# Substitutions in a nanobody against an AraC-like DNA-binding protein

The nanobody covers a patch of β-strands and an adjoining loop on its target, an AraC-like DNA-binding protein. The strands offer aromatic and aliphatic side chains, while the loop presents a proline, an arginine and stretches of accessible backbone.

Target sequence: MPSWSIYLTPSATERQLGLCCLGAGEKENSPAHTPERALGCHALVWVSEGRGHLLYGPDRVLHEVRAPAMLTLRAGVVHSHRPETRWRQAWTLFGGPATEALASLGHLDPDRPVCRYSDPRSVDRAFTRLLRVCTTHNAVQTAAALFDLIAQAAPPLSDEVTTQLADLACTPMSVRGYANELGLTVEELREAVRGVTGSTPHELILTTRLSKAKVLLAEEDLPVAAIARRVGYDDPAYFTRLFTARVGMSPTSFRQSGHTTEPVRQARPSR

Starting nanobody: EVQLVESGGGLVQAGGSLRLSCVASGIIVANSILAWYRQPPGNERDWVATIFGDNPSDADSVKGRFTVSRDNAKNTLYLQMNSLEPEDTATYYCWDDFSDIWGQGTLVTVSS

Computed backbone of the complex, before any changes:
């Protein structure tokens, strides 16, 4: 597979777009460490094959790299690529004041220089598009493709994961079972839920089940035991104790009071 | 074939200045990520500065004193070193990121 690169020199007008691509390309590395250095611009490195580590930051922390993964190399931060196998990678260099705003909005996170993906397809397509449009020398299309790549490179541990977990919550599984169903490790699932909700996967499952139980109690004539099973509890007595402890009244009392359903638990902003 | 040849080293008194040059062949300096490293006697190579296009980055130990630059017409990388200190004594190397090729180095000695 051939390595190739293109380097771009933005005009003064193009720099005013706020985000501009300075170069892009593809590279295949042998398993050899790069010398430590920092760049004067930012980089995204899409590792599509291989594994190893990234040495990153002034504290020289080793971050595991296991393809498919995105490396975010912030301007001025010292790093070294530490491949343990052959790496195949696409890369882009970029700059501009929009990068600070993107970081504040949860993109290009300086505390997560390595991001893994269980489903890499959107990132791979976005990077492929950037590589293609760079060769056209259309500065606006190239800047747009770079913004899209940064958007698609958002960690997969976002509010999509919490939404998917909530959709599964009434099917009884262990936390490991939920993680496996979502194509995540338990640790990845915990991080996604904490980053969005400020809580644990277990707590999100619990509050989702109780919220759905409240709807069923208000809208259906089902026995409490049937509702318990429908929201994921084999033991109706346990469900009743849990509901009472968390809601402040029994399921039967809740139904009789004519309570409306409360909103589902608020998700914390992603960070 | 990529080749990098450093020059401009020598003996200088503390507080003085030197400009190092790295002449490249087999690459286009304008389209390269290039860096300066230094190896003090008995120590490992340390990163000094990197340049890509108009985007330099410097190590904290040299910030404000050293300036990396390039001359695209001469296909040459420069390191302007000001306010030199005895701790700057080292062999200085240039390095091309893409090819992973090093120059042979140029010695800088800073006397007290």
């Amino acid at each position: 597979m051939p390595s190739w690169s293109i380097y771009l020199t933005p005009s003064a007008t193009e720099r005013q777009l706020g985000l501009c691509c300075l170069g892009a390309g593809e590279k295949e590395n042998s398993p050899a460490h790069t010398p430590e250095r920092a760049l004067g611009c930012h980089a995204l490195v899409w590792v599509s094959e291989g594994r190893g580590h990234l040495l990153y930051g002034p504290d020289r922390v080793l971050h595991e790299v296991r393809a498919p993964a995105m490396l975010t190399l912030r301007a001025g931060v010292v790093h070294s690529h530490r491949p343990e196998t052959r790496w195949r990678q696409a890369w882009t260099l970029f700059g501009g004041p929009a990068t600070e705003a993107l970081a504040s909005l949860g993109h290009l996170d300086p505390d997560r220089p390595v991001c893994r993906y269980s489903d890499p397809r959107s990132v791979d397509r976005a990077f492929t598009r950037l590589l293609r449009v760079c060769t056209t020398h259309n500065a606006v299309q190239t800047a747009a493709a770079l913004f899209d790549l940064i958007a698609q490179a958002a960690p997969p541990l976002s509010d999509e994961v919490t939404t998917q977990l909530a959709d599964l919550a009434c099917t009884p599984m262990s936390v490991r079972g939920y993680a496996n169903e979502l194509g995540l490790t338990v640790e990845e699932l915990r991080e996604a839920v904490r980053g969005v909700t400020g809580s644990t996967p277990h707590e999100l499952i619990l509050t989702t089940r109780l919220s759905k139980a409240k709807v069923l109690l208000a809208e259906e004539d089902l026995p409490v035991a049937a509702i318990a099973r429908r929201v994921g509890y084999d033991d109706p007595a346990y469900f009743t104790r849990l509901f009472t402890a968390r809601v402040g009244m029994s399921p039967t009392s809740f139904r009789q009071s004519g309570h409306t359903t409360e909103p589902v638990r608020q998700a914390r902003p992603s960070r | 074939e990529v080749q990098l040849v450093e020059s401009g080293g020598g003996l200088v008194q503390a507080g003085g200045s030197l400009r190092l040059s790295c002449v490249a062949s087999g690459i286009i300096v304008a389209n390269s990520i290039l860096a300066w490293y230094r190896q003090p006697p008995g120590n490992e190579r340390d990163w000094v500065a990197t340049i890509f296009g108009d985007n330099p980055s410097d190590a904290d130990s040299v910030k404000g004193r050293f300036t990396v630059s390039r001359d695209n017409a001469k296909n040459t990388l420069y390191l302007q070193m000001n306010s030199l200190e005895p701790e700057d004594t080292a062999t200085y190397y240039c390095w091309d990121d893409f090819s992973d090729i090093w120059g042979q180095g140029t010695l800088v000695t800073v006397s007290s």

All structures and binding effects here come from computation, and none has been measured. Numbering runs sequentially along each chain and follows no antibody scheme. Each mutant is built on, and compared with, the best design so far, which I call the baseline.

## CDR3 and CDR2 across the strands and loop

The first mutant, W95V/F98Q, is predicted to impair binding severely. In the binder's CDR3, W95 rests against target P35 and F98 against target S3. Valine is much smaller than tryptophan, and glutamine replaces a ring with a polar amide, so lost packing is a plausible cause. The mutant cannot be placed reliably on the target, and the starting design remains the baseline.

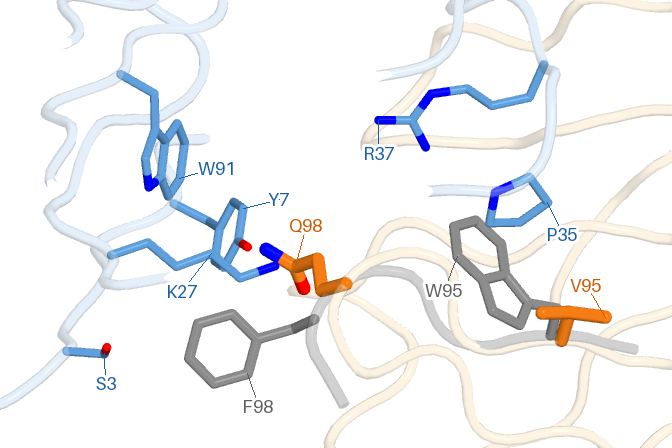
W95V/F98Q laid onto the earlier pose near target S3, P35 and R37, with old side chains gray, new ones orange and target residues blue. These views use one predicted model apiece and draw its polar contacts as dashes; the text follows the consensus of the predictions, so the two can differ.

With F52Y/F98L, the modelled interface improves. In CDR2, F52 lies against target Y7, L22 and L93. Tyrosine keeps that packing and adds a hydrogen bond to the L22 backbone, while binder L98 gives up S3 and only grazes Y7. The added bond is an appealing explanation, but neither substitution is tested alone. Both go into the new baseline.

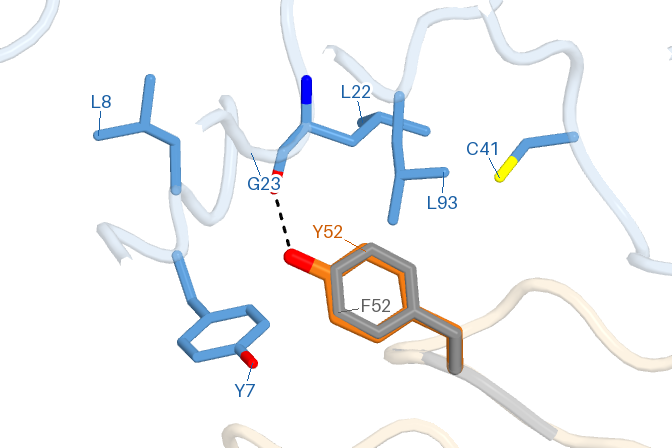
F52Y beside target Y7, L22 and L93.

Predicted affinity falls sharply for W95S/D97W. Binder W95 covers target P35, and binder D97 forms a salt bridge with target R37. Serine offers little surface to a proline ring, and tryptophan has no charge to pair with arginine. Either loss could matter, but no dependable pose emerges to tell them apart.

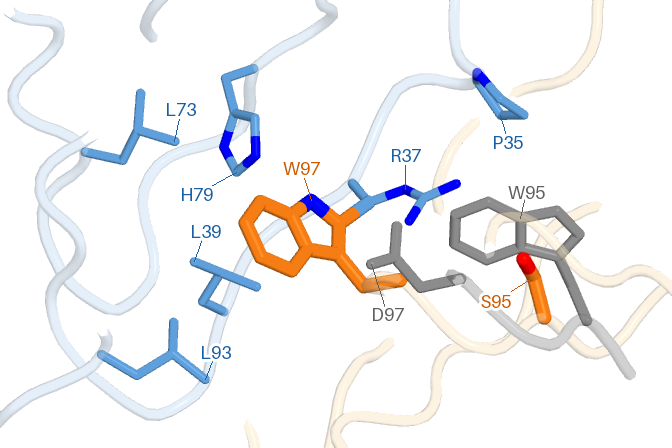
W95S/D97W with target P35, R37 and L39.

T50W/Y52L also comes out far behind in the prediction. In the baseline's CDR2, T50 hydrogen-bonds to the backbone of target A38, and Y52 sits on the Y7/L22/L93 patch. The new complex is too uncertain to read. My inference is that tryptophan crowds the target loop, that leucine covers the patch less well than a ring, or both.

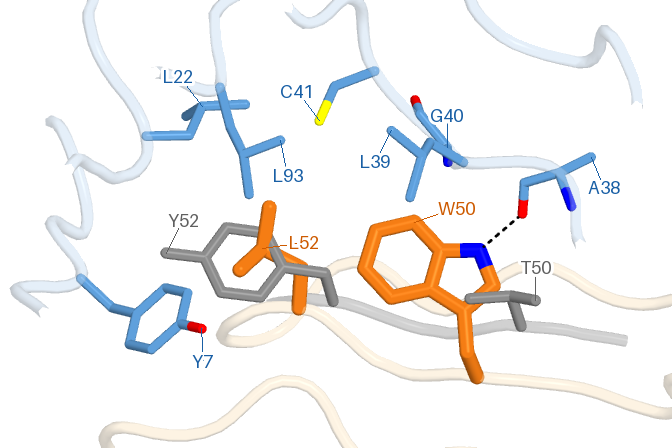
T50W/Y52L among target Y7, L22, A38 and L93.

## CDR1 and its neighbors

For N31L/D97K, the modelled interface deteriorates badly. N31 in the binder's CDR1 packs against target Y7, which leucine could in principle do too. The more obvious suspect is lysine, which puts a positive charge where D97 pairs with target R37. Without a credible pose, that remains a chemical argument.

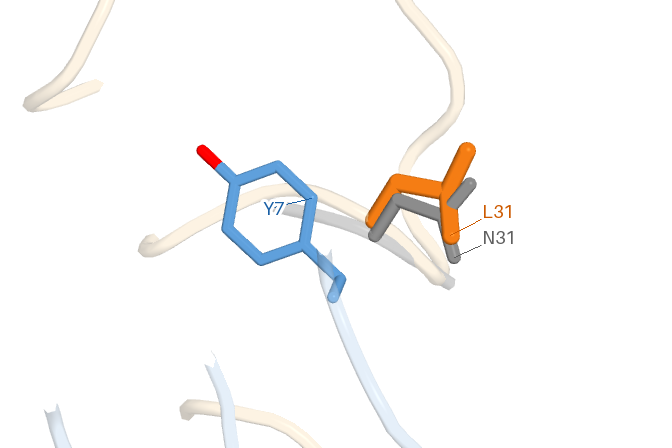
N31L laid onto the earlier pose next to target Y7.

I33T/N55G brings a large drop in predicted affinity. In the baseline, I33 of CDR1 touches target L39 and L93, and N55 of CDR2 lies against target G40. Threonine is smaller and more polar than isoleucine, a less natural partner for leucines, while glycine removes a side chain and may loosen CDR2. The mutant finds no clear binding position.

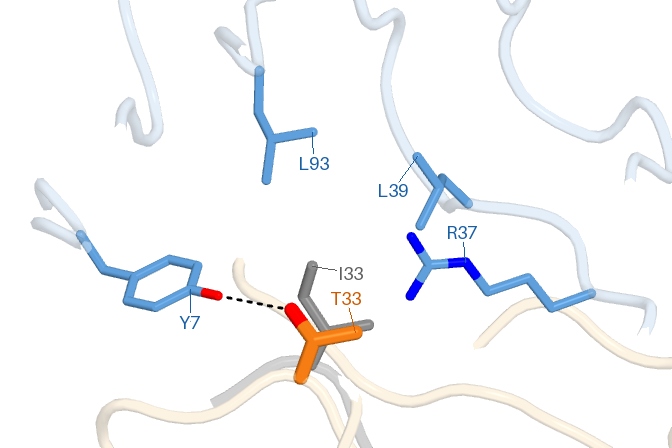
I33T near target Y7, L39 and L93.

## CDR2 along the target loop

The T50I/L98P mutant is predicted to impair binding heavily, with no trustworthy pose. Isoleucine lacks the hydroxyl that lets binder T50 bond to the target's A38 backbone. Binder L98 has only a glancing contact with target Y7 to lose, but proline restricts the backbone and could reshape CDR3.

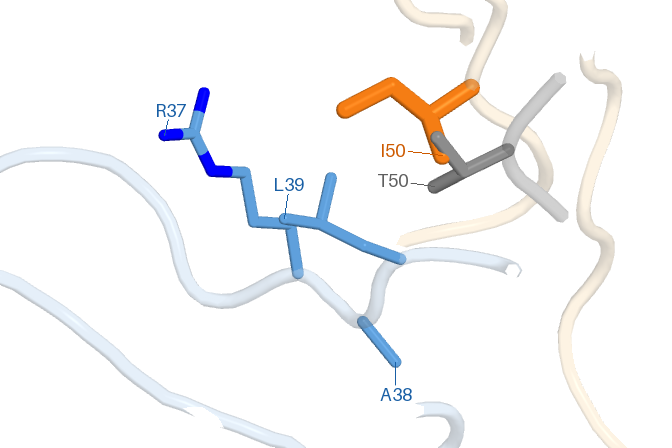
T50I against target R37, A38 and L39.

Y52M/P56S comes out behind in the prediction. Binder M52 still reaches target Y7 and L93, but loses both the packing on L22 and the hydrogen bond to its backbone. Binder S56 just brushes target G40, as the proline does. Nearby, binder I33 gains contact with Y7 and N31 loses it. The pattern suggests that flexible methionine fills this patch less completely than a ring, although P56S may contribute. The baseline keeps Y52 and P56.

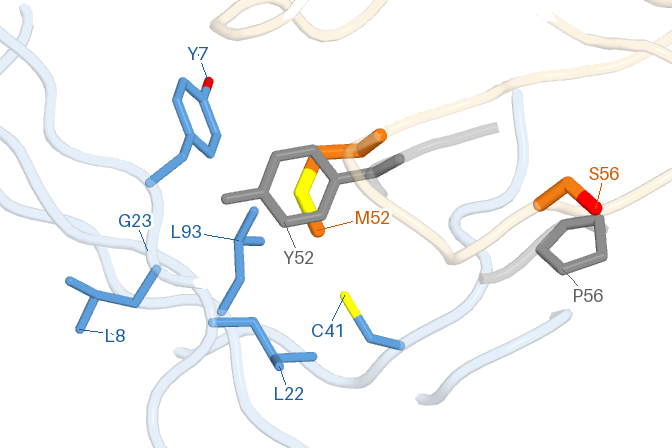
Y52M/P56S, with target Y7, L22 and L93 drawn.

Predicted affinity falls steeply with N31S/T50R/W95R/D97Y. This changes the binder residues facing target Y7, A38, P35 and R37, respectively, and leaves the placement unresolved. Adding arginines near target R37 while removing its acidic partner looks electrostatically unfavorable, but no single substitution can be blamed.

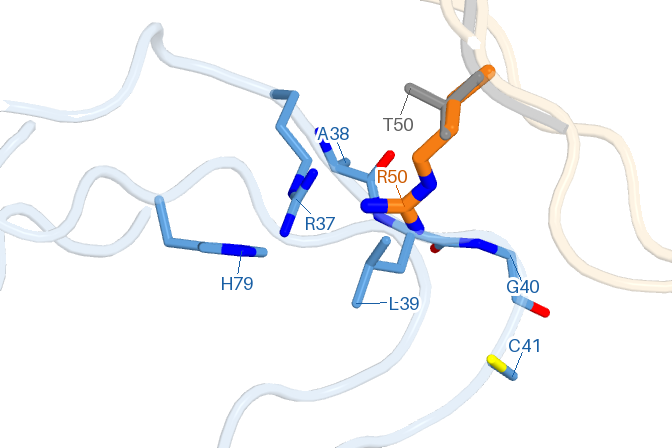
T50R laid onto the earlier pose beside target R37, A38 and L39.

S57N/S99T finishes far behind in the prediction. Binder S57 lies against target L39, while S99 in CDR3 has no persistent contact. Both substitutions are chemically mild, yet no reliable pose survives. Asparagine may be too large so close to the loop, but the contacts do not really explain a loss this big.

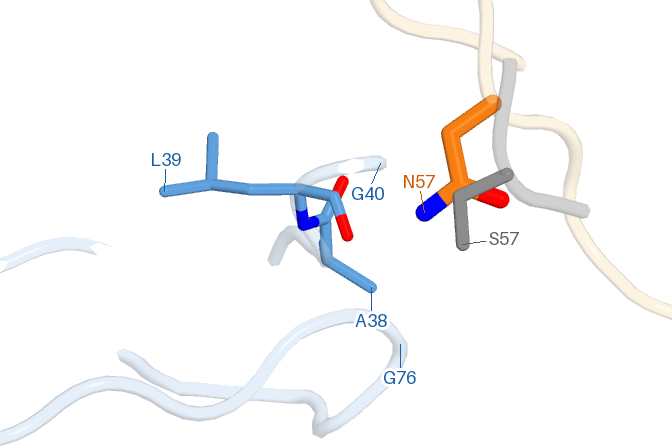
S57N next to target A38, L39 and G40.

## The CDR loops around target Y7

A30R/I33L/Y52F/G53S is predicted to improve binding. Binder residue 33 trades target L39 and L93 for Y7. F52 gives up the hydrogen bond to L22 but keeps the Y7/L22/L93 packing and adds C41, so the tyrosine hydroxyl is evidently dispensable in this setting. Binder S53 hydrogen-bonds to the backbone of target L8, where glycine has no steady contact. R30, like the alanine it replaces, makes no lasting contact.

The rest of the interface shifts too. Binder S57 gains a hydrogen bond to the A38 backbone as T50 loses its own, W95 gains packing on R37, and D97 gains a backbone hydrogen bond to target K27. Binder N31 leaves Y7, and framework W47 leaves target V78. The gain may reflect this overall reseating, and all four substitutions are carried into the baseline together.

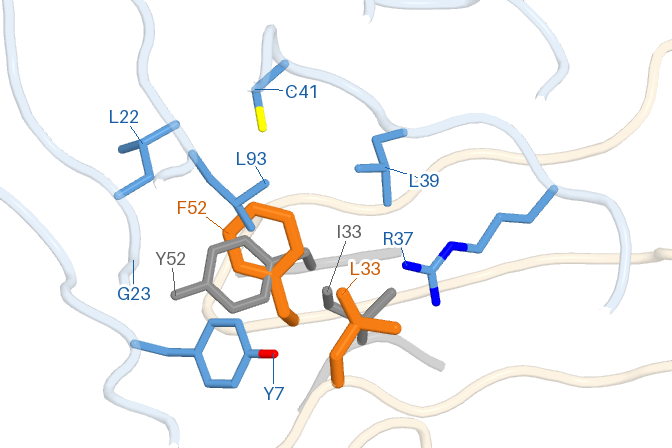
I33L/Y52F around target Y7, L22, C41 and L93.

The modelled interface deteriorates drastically with L33A/S53N/P56R/L98I. In this baseline, binder L33 packs on target Y7, S53 bonds to L8, P56 skims G40, and L98 lies along S3, W4 and S5. Alanine shortens the reach to Y7, asparagine and arginine add bulk, and isoleucine branches closer to the backbone. Any of these could disturb the fit, and the pose is too doubtful to say which.

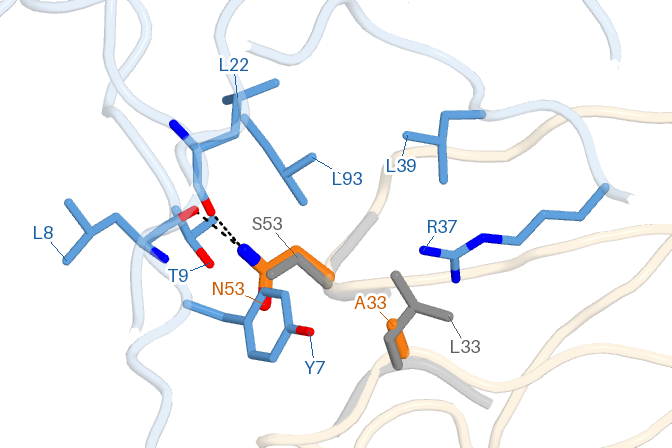
L33A/S53N near target Y7, L8 and L22.

## CDR3 from the target's N-terminus to R37

D58Y/L98F leaves predicted affinity much lower. Binder residue 58 in CDR2 has no stable contact before or after, whereas F98 loses the packing that leucine makes on target S3, W4 and S5. Elsewhere, binder L33 moves from Y7 to L39, F52 loses C41, and S53 loses its bond to L8, while the earlier T50–A38 and W47–V78 contacts return. The binder seems to slip back toward its previous seating. Phenylalanine does touch S3 in the starting design, so its fit probably depends on context, and an indirect effect of D58Y is possible.

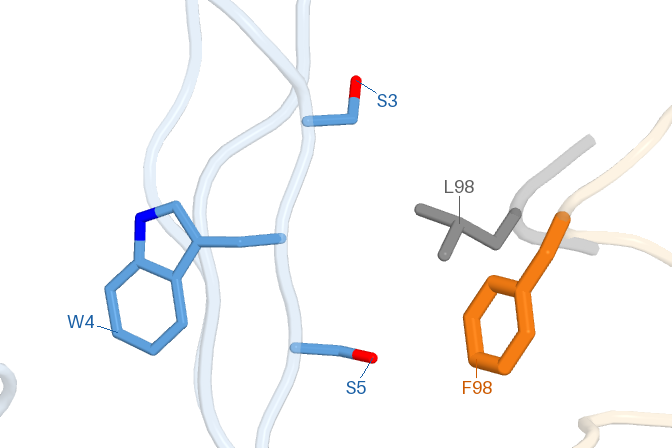
L98F by target S3, W4 and S5.

L33V/D97I comes out a long way behind in the prediction, without a convincing pose. Binder D97 forms salt bridges with both target K27 and R37 in the baseline, and isoleucine can make neither. Valine also has less reach toward target Y7 than L33, so the loss may be shared.

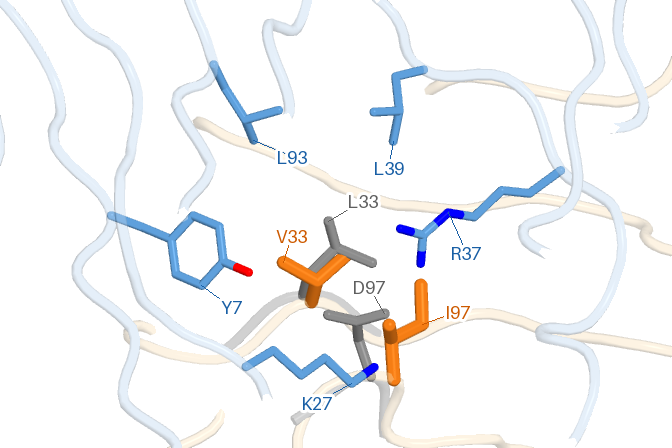
L33V/D97I laid onto the earlier pose near target Y7, K27 and R37.

## What this surface asks of a binder

The best design overall is the A30R/I33L/Y52F/G53S mutant, which also carries F98L. Position 52 is back to its original phenylalanine, so the net change is A30R/I33L/G53S/F98L. It comes out ahead of the start in the prediction, with a confidently modelled interface.

Final nanobody: EVQLVESGGGLVQAGGSLRLSCVASGIIVRNSLLAWYRQPPGNERDWVATIFSDNPSDADSVKGRFTVSRDNAKNTLYLQMNSLEPEDTATYYCWDDLSDIWGQGTLVTVSS

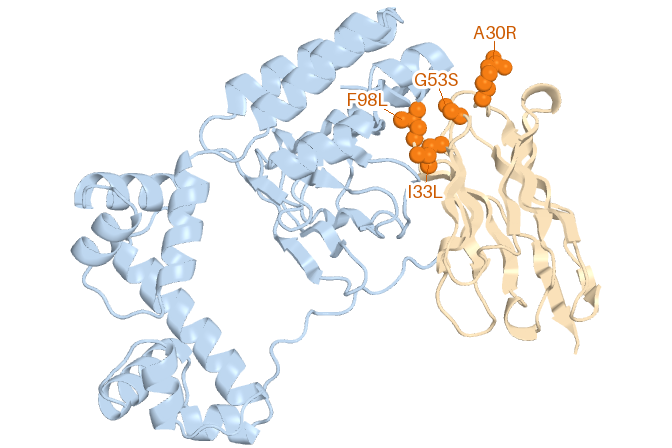
The final complex, with the target pale blue, the binder pale orange and side chains that differ from the start as orange spheres.

On the strands, the predictions favor an aromatic ring at binder position 52 over target Y7, L22 and L93, with leucines at 33 and 98 against Y7 and S3–S5. Small polar binder residues supply hydrogen bonds to the target backbone: S53 to L8, N55 to G40 and S57 to A38.

At the loop, they favor keeping binder W95 on target P35 and R37, and an acid at 97 between K27 and R37. Binder framework residues Y37, W47 and W102 also cover this loop, and binder D54 pairs with target R15, though none of these is varied here.

The predictions argue against losing the ring at 52 or 95, removing or reversing the charge at 97, shrinking 33, or enlarging 50 and 57. Every mutant changes several residues, so these preferences are inferred from combinations.